Interviewer: The target is the methylated-DNA-[protein]-cysteine S-methyltransferase DNA binding domain-containing protein from a SAR202 cluster bacterium.

Target sequence: MINCANKLPNTFEKIYAVVSSIPLGLVMTYSQVALYSGVTNPRLVGNALFKLNENNRNIPWQRVVNSRGRISDRSQEQMKNQKNLLESEGVCFDENDRIDLDIYGV

Starting nanobody, numbered sequentially like the target: QVQLQESGGGLVQAGGSLRLSCVASGRIFDDTLMVWFRQAPGKERKFVAAIKGDKTDYAESVKGRFTISRDNAKNTVHLQMNSLKPEDTAVYYCHSADFFTGKSYWGKGTQVTVSS

In silico complex, binder last:
């Protein structure tokens, strides 16, 4: 028995796989991540991404935005960090802090 | 594998114009996101313009002066740069992202220098 416990499939692993597939310069909404992950509740996507620090995983969490093309409400520092990461990847925000999902969305 | 090659950079006086081209080897579809970035010496790479299908987007600092366009027959994206200013001096990079392959590609860049 070589790999008896190397990978434990769960809902979070499905979500992380989908998010990891988002290339630099593109974004998905929480609902899109849920759809591609086979998860019916988009809040579970938010939960999985919140837990990334505990998992010590290098997942491009910054590429997930809400359905209005906005960064989800959180601390000003966290929102600024996500915006800076996305801008460095070439994702542009308009004057209302919205991302044009027709251009940058999957 | 896709390779991107920029051309059209050079030295130009302020107020002048340049037209950059980014030619892709391999398949680029009309709905592939194509982006121009620029990087001035000692500074972070910054967004300039994007095109996907018929839709375009521009950094505020270049709106009205730069125009991004796509020639699908030649697998090429262009950046027409008019009314150039010294602060436009940078290496300009072409970038593409393809969701279906999960890959993104960068060109090697072309230098644009705008003298006063």
């Amino acid at each position: 028995m070589i790999n008896c416990a190397n990978k434990l499939p769960n809902t979070f692993e499905k979500i992380y796989a989908v998010v990891s597939s988002i290339p630099l310069g593109l974004v998905m909404t929480y609902s899109q991540v849920a759809l591609y992950s086979g998860v019916t509740n988009p809040r579970l996507v938010g939960n999985a991404l919140f837990k990334l620090n505990e998992n010590n995983r290098n997942i491009p969490w910054q590429r997930v935005v809400n359905s209005r093309g906005r960064i989800s409400d959180r601390s000003q520092e966290q929102m600024k960090n996500q915006k800076n990461l996305l801008e460095s990847e070439g994702v542009c925000f308009d004057e209302n802090d919205r991302i044009d999902l027709d251009i940058y969305g999957v | 594998q896709v390779q991107l090659q920029e051309s059209g950079g050079g030295l130009v006086q302020a107020g002048g114009s340049l037209r950059l081209s980014c030619v892709a080897s391999g398949r680029i579809f009309d709905d592939t996101l194509m982006v121009w970035f620029r990087q001035a010496p000692g500074k972070e790479r910054k967004f300039v313009a994007a095109i996907k299908g018929d839709k375009t987007d521009y950094a505020e600092s270049v709106k009205g002066r730069f125009t991004i366009s796509r020639d699908n027959a030649k697998n090429t994206v262009h950046l027409q740069m008019n009314s150039l200013k010294p602060e436009d001096t940078a290496v300009y990079y072409c970038h593409s992202a393809d969701f279906f392959t999960g890959k993104s590609y960068w060109g090697k860049g072309t230098q644009v220098t705008v003298s006063s």

Designer: All structures and binding effects here are computed rather than measured.

Interviewer: Is K55T+A97Q in the binder bad news for binding?

Designer: Yes, predicted binding suffers badly. In the parent, the starting design, K55 in CDR2 forms a salt bridge with target D102, while A97 in CDR3 rests against target P23 and L26. Threonine gives up the charge, and glutamine may crowd that nonpolar patch. The mutant has no reliable pose, so we keep the parent.

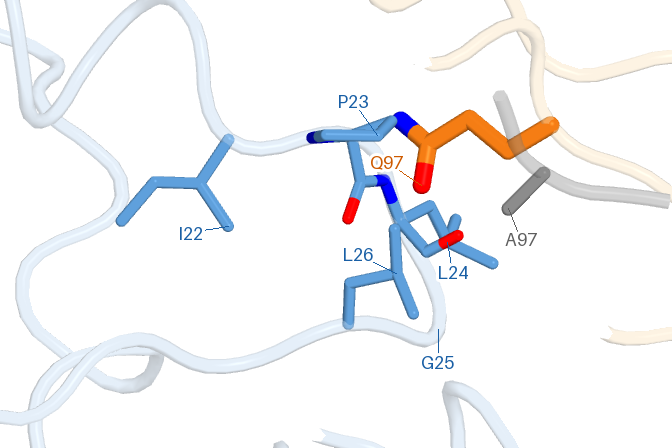
A97Q is overlaid on the parent's pose near target P23 and L26, with the old side chain gray, the new one orange and target residues blue. Throughout, dashed lines are the polar contacts of just the one model drawn; the text follows the consensus of the predictions, so the two can differ.

Interviewer: Would L33N+A97D help or hurt the interaction?

Designer: Hurt, severely, in the prediction. Binder L33 in CDR1 and A97 both touch target L26. Polar replacements would shed water there with little in return, a plausible cost, though the pose is too uncertain to confirm it.

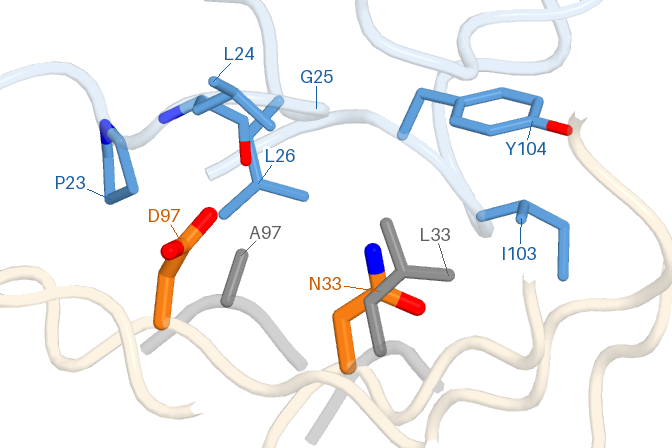
A97D and L33N are shown with target P23, L26, I103 and Y104.

Interviewer: Might D57N+F99I make this a weaker binder?

Designer: Yes, it is predicted to be far weaker, with no dependable placement. Binder D57 in CDR2 hydrogen-bonds to target Y104, and F99 in CDR3 lies against target M28, Y36 and V106. Asparagine can still hydrogen-bond but lacks the charge, and isoleucine lacks the broad ring. Either could matter.

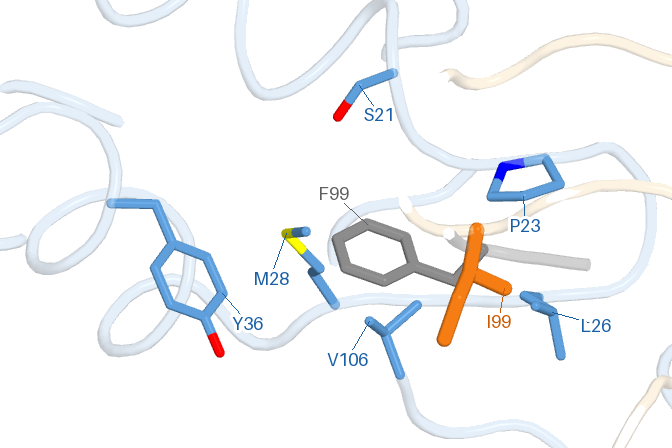
F99I is shown with target M28, Y36 and V106.

Interviewer: Briefly: A97T+D98M and binding?

Designer: They sharply impair predicted binding. Binder D98 in CDR3 only grazes target P23, whereas A97 sits snugly against P23 and L26. Branched threonine may fit poorly there, but with no trustworthy pose I can't separate its effect from methionine's.

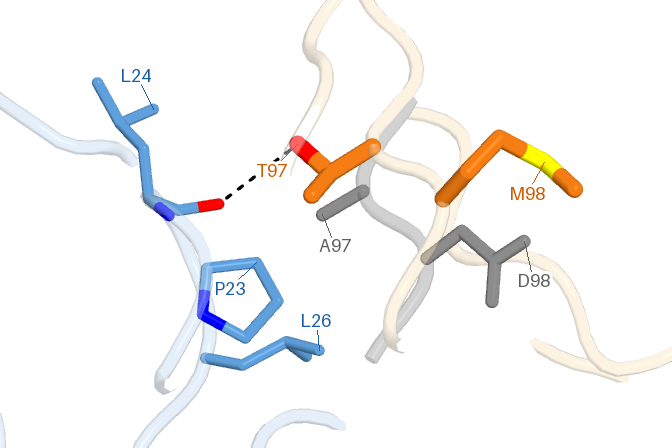
A97T and D98M are shown beside target P23, L24 and L26.

Interviewer: Is K55L+F99V bad news?

Designer: Yes, modelled binding falls a long way, and the pose is unresolved. Leucine could preserve the binder's contact with target I103, but not the salt bridge to D102. Valine is probably too short to span target M28, Y36 and V106 as phenylalanine does.

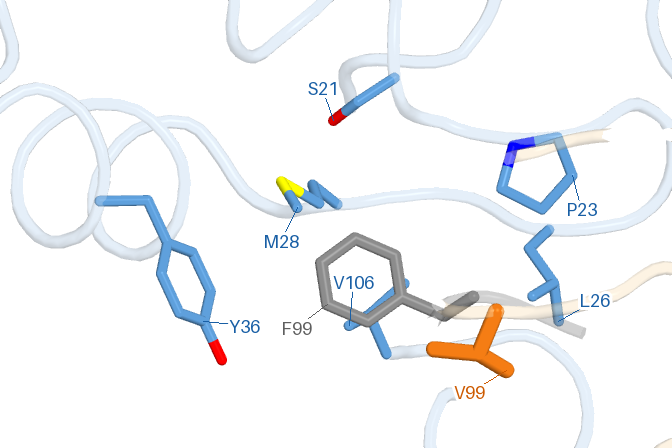
F99V is overlaid on the parent's pose near target M28, Y36 and V106.

Interviewer: Would H95D+G102Q help or hurt?

Designer: Hurt, and the predicted loss is large. In the binder's CDR3, H95 leans on target L24, and G102 brushes target S21 and P23. Aspartate is a poor partner for leucine, and glutamine needs more room than glycine. Those are inferences, since no credible complex emerges.

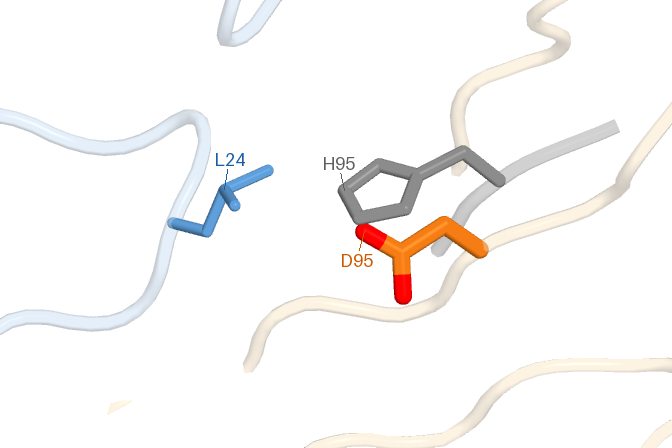
H95D is shown next to target L24.

Interviewer: Could you tell me whether K52R+D98E weakens the binder?

Designer: Not weaker, just about equivalent in the prediction. Binder K52 in CDR2 touches target I103 and hydrogen-bonds to the backbone of G105. Arginine keeps both and also bonds to the I103 backbone, while binder E98 merely skims target P23 and L26. The extra bond brings no clear net gain, so the parent stays.

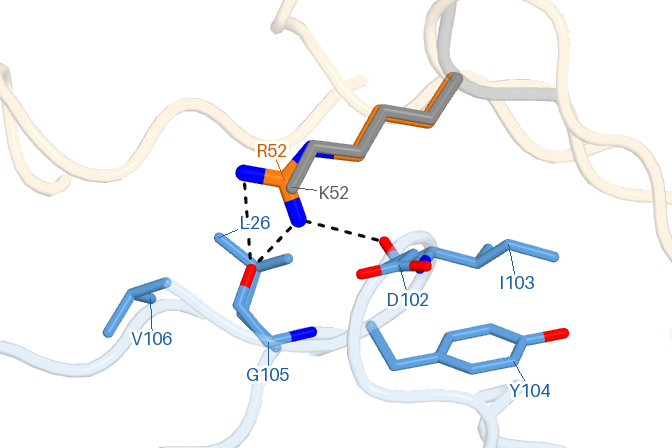
K52R is shown with target I103, Y104 and G105.

Interviewer: Briefly: K52F+G102V?

Designer: Predicted binding is greatly impaired. Phenylalanine's side chain cannot replace the hydrogen bond from binder K52 to target G105, and valine adds a branched group near target S21 and P23. The model cannot settle on a pose.

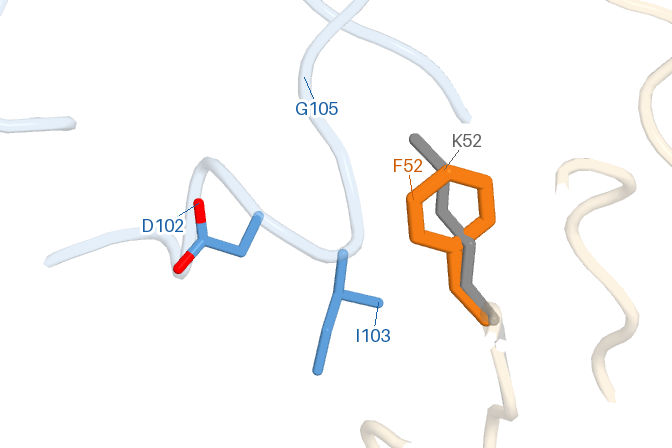
K52F is overlaid on the parent's pose beside target D102, I103 and G105.

Interviewer: Is A97Y+G102Y bad news for binding?

Designer: Yes, computed binding suffers heavily. Two tiny binder residues flanking target P23 become large aromatics. Crowding seems likely, although there is no reliable structure to show it. Every mutant altering A97 so far has fared poorly, but each carries a second substitution.

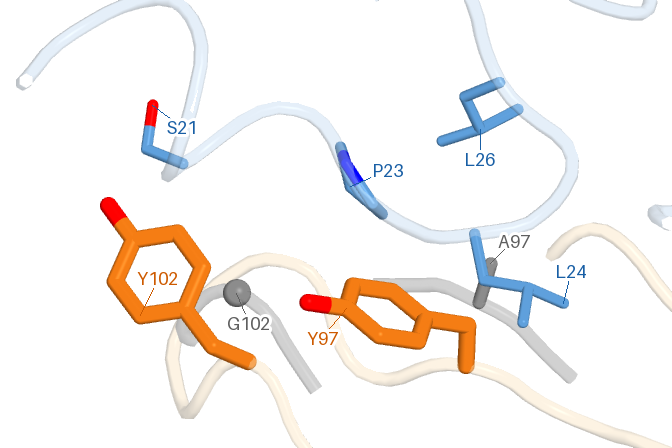
A97Y and G102Y are shown around target S21, P23, L24 and L26.

Interviewer: Would K52Y+G102I help or hurt?

Designer: Hurt, by a wide predicted margin, leaving the placement uncertain. Tyrosine can donate a hydrogen bond, but its rigid ring may not reach the target's G105 backbone as flexible lysine does. Isoleucine also adds bulk near target S21.

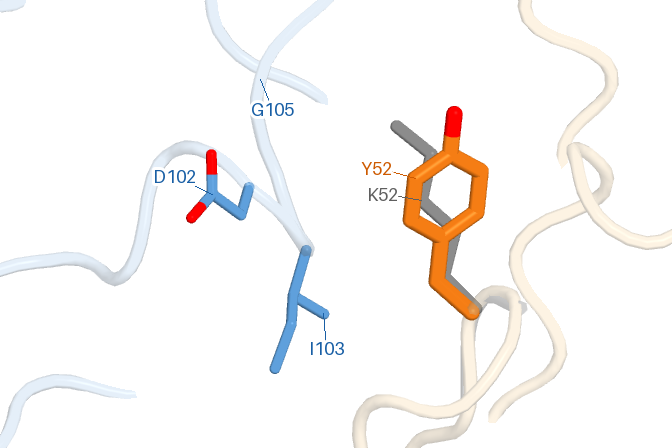
K52Y is overlaid on the parent's pose near target D102, I103 and G105.

Interviewer: Does D57H+F99L make a weaker binder?

Designer: Yes, much weaker in the model, with no convincing pose. Histidine changes the shape and charge of the binder's partner for target Y104. Leucine stays hydrophobic but offers target M28, Y36 and V106 no flat ring, so greasiness alone may not suffice.

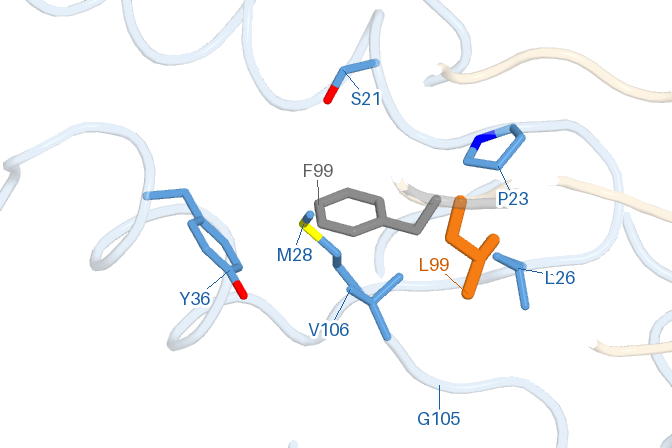
F99L is overlaid on the parent's pose among target M28, Y36 and V106.

Interviewer: Briefly: F99N+S104L?

Designer: A steep drop in predicted binding. Binder S104 in CDR3 only just reaches target L24. Leucine might suit that neighbor, but small, polar asparagine seems a poor substitute for F99 against target M28, Y36 and V106. The new contacts can't be resolved.

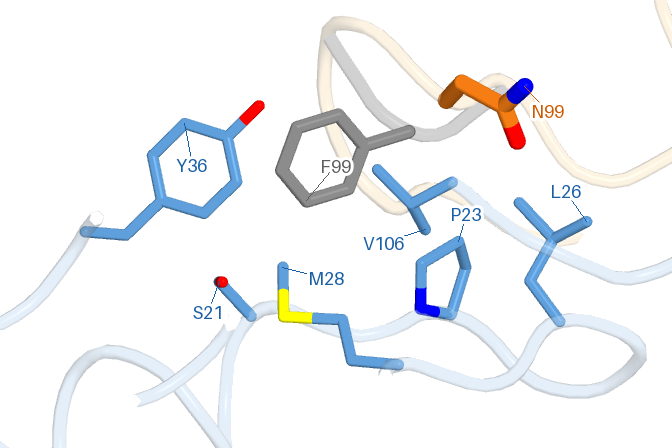
F99N is overlaid on the parent's pose near target M28, Y36 and V106.

Interviewer: Is F99W+G102A bad news?

Designer: No, good news: predicted binding rises greatly. Binder W99 retains target M28, Y36 and V106 and extends to S21 and I22. Binder A102 now sits firmly against target S21, which glycine only brushed. The larger ring and added methyl probably fill the space better, though I can't divide the credit. This mutant becomes the parent.

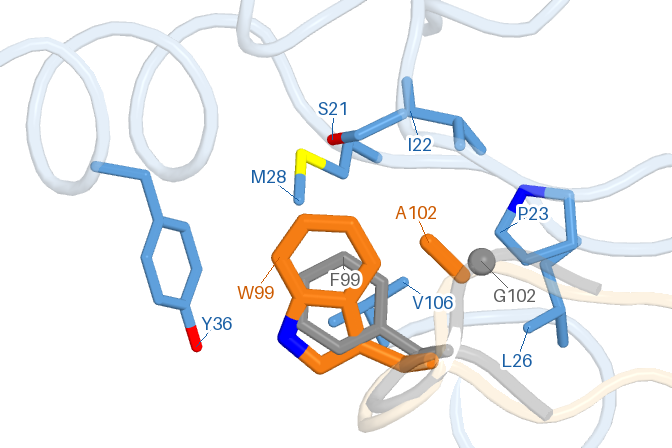
F99W and G102A are shown with target S21, I22, M28, Y36 and V106.

Interviewer: Would D57K+K103S help or hurt?

Designer: Help, according to the prediction. Binder D57 touches target I103 and hydrogen-bonds to Y104. Lysine gives up that bond but lies along both residues and forms a salt bridge with target D100, so a positive charge seems to suit this acidic neighborhood. Binder L33 also gains contact with target Y104. Binder position 103 in CDR3 only grazes target P23 before and after. Both substitutions carry forward.

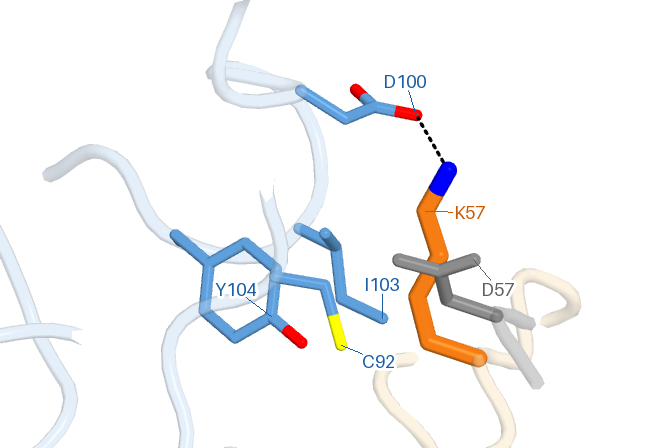
D57K is shown with target C92, D100, I103 and Y104.

Interviewer: Might L33V+K57T weaken the binder?

Designer: Yes, it is predicted to be far weaker, with no secure pose. In this parent, binder L33 touches target G25, L26, I103 and Y104, and shorter valine may not span them. Threonine cannot keep the salt bridge to target D100. The parent stays.

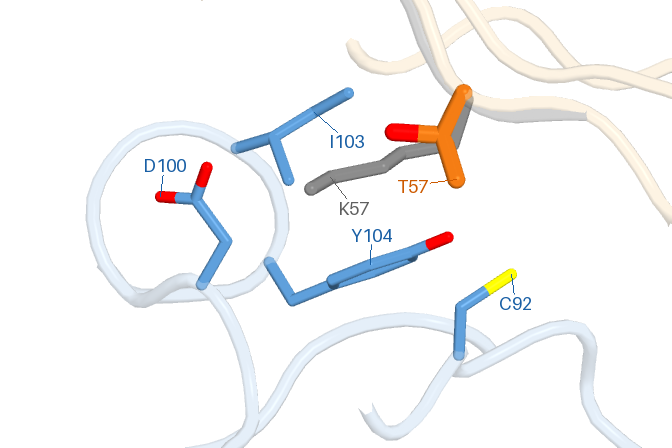
K57T is overlaid on the parent's pose near target D100, I103 and Y104.

Interviewer: Briefly: T56V+W99M?

Designer: They impair predicted binding. Binder M99 keeps target S21, I22, M28 and V106 and adds P23, but loses Y36, which suggests the aromatic contact matters. Binder position 56 in CDR2 also loses its faint touch on target I103. A new hydrogen bond from binder K52 to the target's D102 backbone doesn't compensate, so we keep the parent.

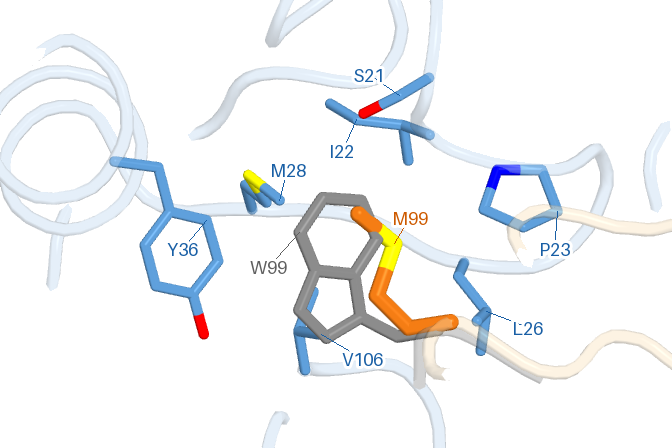
W99M is shown with target S21, I22, P23, M28, Y36 and V106.

Interviewer: Is S103Y+S104V bad news?

Designer: Yes, modelled binding suffers greatly. Both binder serines only skim target P23. Tyrosine makes no lasting contact, and valine still just skims it. Elsewhere, binder F37, K57 and A97 gain contacts with target L24, C92 and P23, respectively, so the contacts don't explain the loss. Neither substitution is kept.

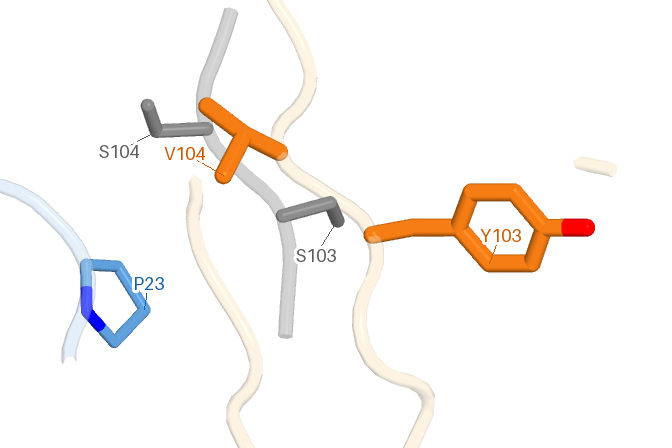
S104V and S103Y are shown near target P23.

Interviewer: Would K52R+S104D help or hurt?

Designer: Help: predicted binding improves. Binder R52 again hydrogen-bonds to the backbone at target I103 as well as G105. Binder position 104 goes from grazing target P23 to resting against L24. Binder W99 gains target P23, while K57 loses Y104. K52R brought no clear gain alongside D98E, which hints that S104D contributes, but the parent differs and neither is tested alone. Both are kept.

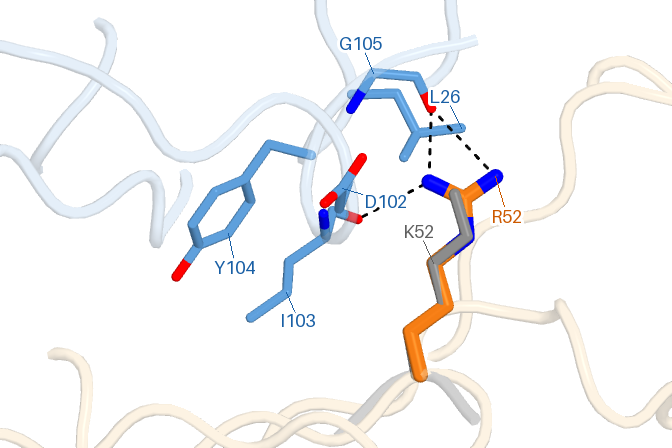
K52R is shown with target L26, D102, I103, Y104 and G105.

Interviewer: Which design comes out best overall?

Designer: That last mutant, which carries K52R+D57K+F99W+G102A+K103S+S104D. It is predicted to bind far better than the start, with a confidently modelled interface.

Final sequence: QVQLQESGGGLVQAGGSLRLSCVASGRIFDDTLMVWFRQAPGKERKFVAAIRGDKTKYAESVKGRFTISRDNAKNTVHLQMNSLKPEDTAVYYCHSADWFTASDYWGKGTQVTVSS

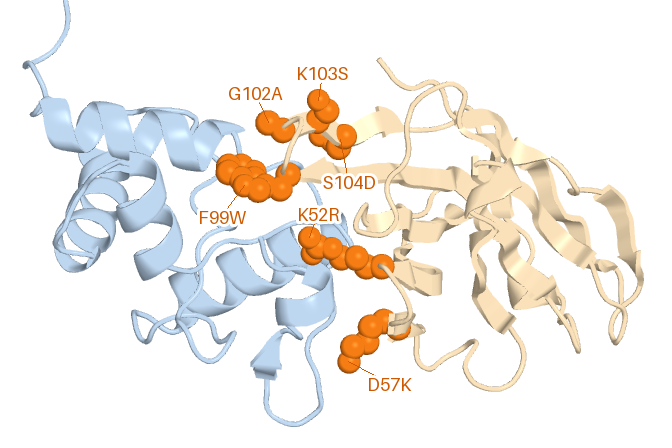
The final complex is shown with the target pale blue, the binder pale orange and side chains that differ from the start as orange spheres.

Interviewer: So what does this target want from a binder?

Designer: The predictions favor a large aromatic at binder position 99. In the final model, tryptophan covers target S21, P23, M28, Y36 and V106 and hydrogen-bonds to Y36. Nearby, they favor small residues, with alanine at binder 97 against target L26 and alanine at binder 102.

In CDR2 they favor long, positive side chains: binder K55 pairs with target D102, K57 pairs with target D100, and R52 donates hydrogen bonds to the target backbone at I103 and G105.

Close packing supplies the rest. Binder L33 meets target L26 and Y104, framework F37 and F47 cover target E89, G90 and C92, and binder H95, D104 and W106 gather around target L24.

On the binder, the predictions argue against smaller, nonaromatic residues at 99, aromatics at 52, bulk at 97 or 102, shortening L33 and removing either salt bridge. Every mutant pairs two substitutions, so these are trends rather than isolated effects.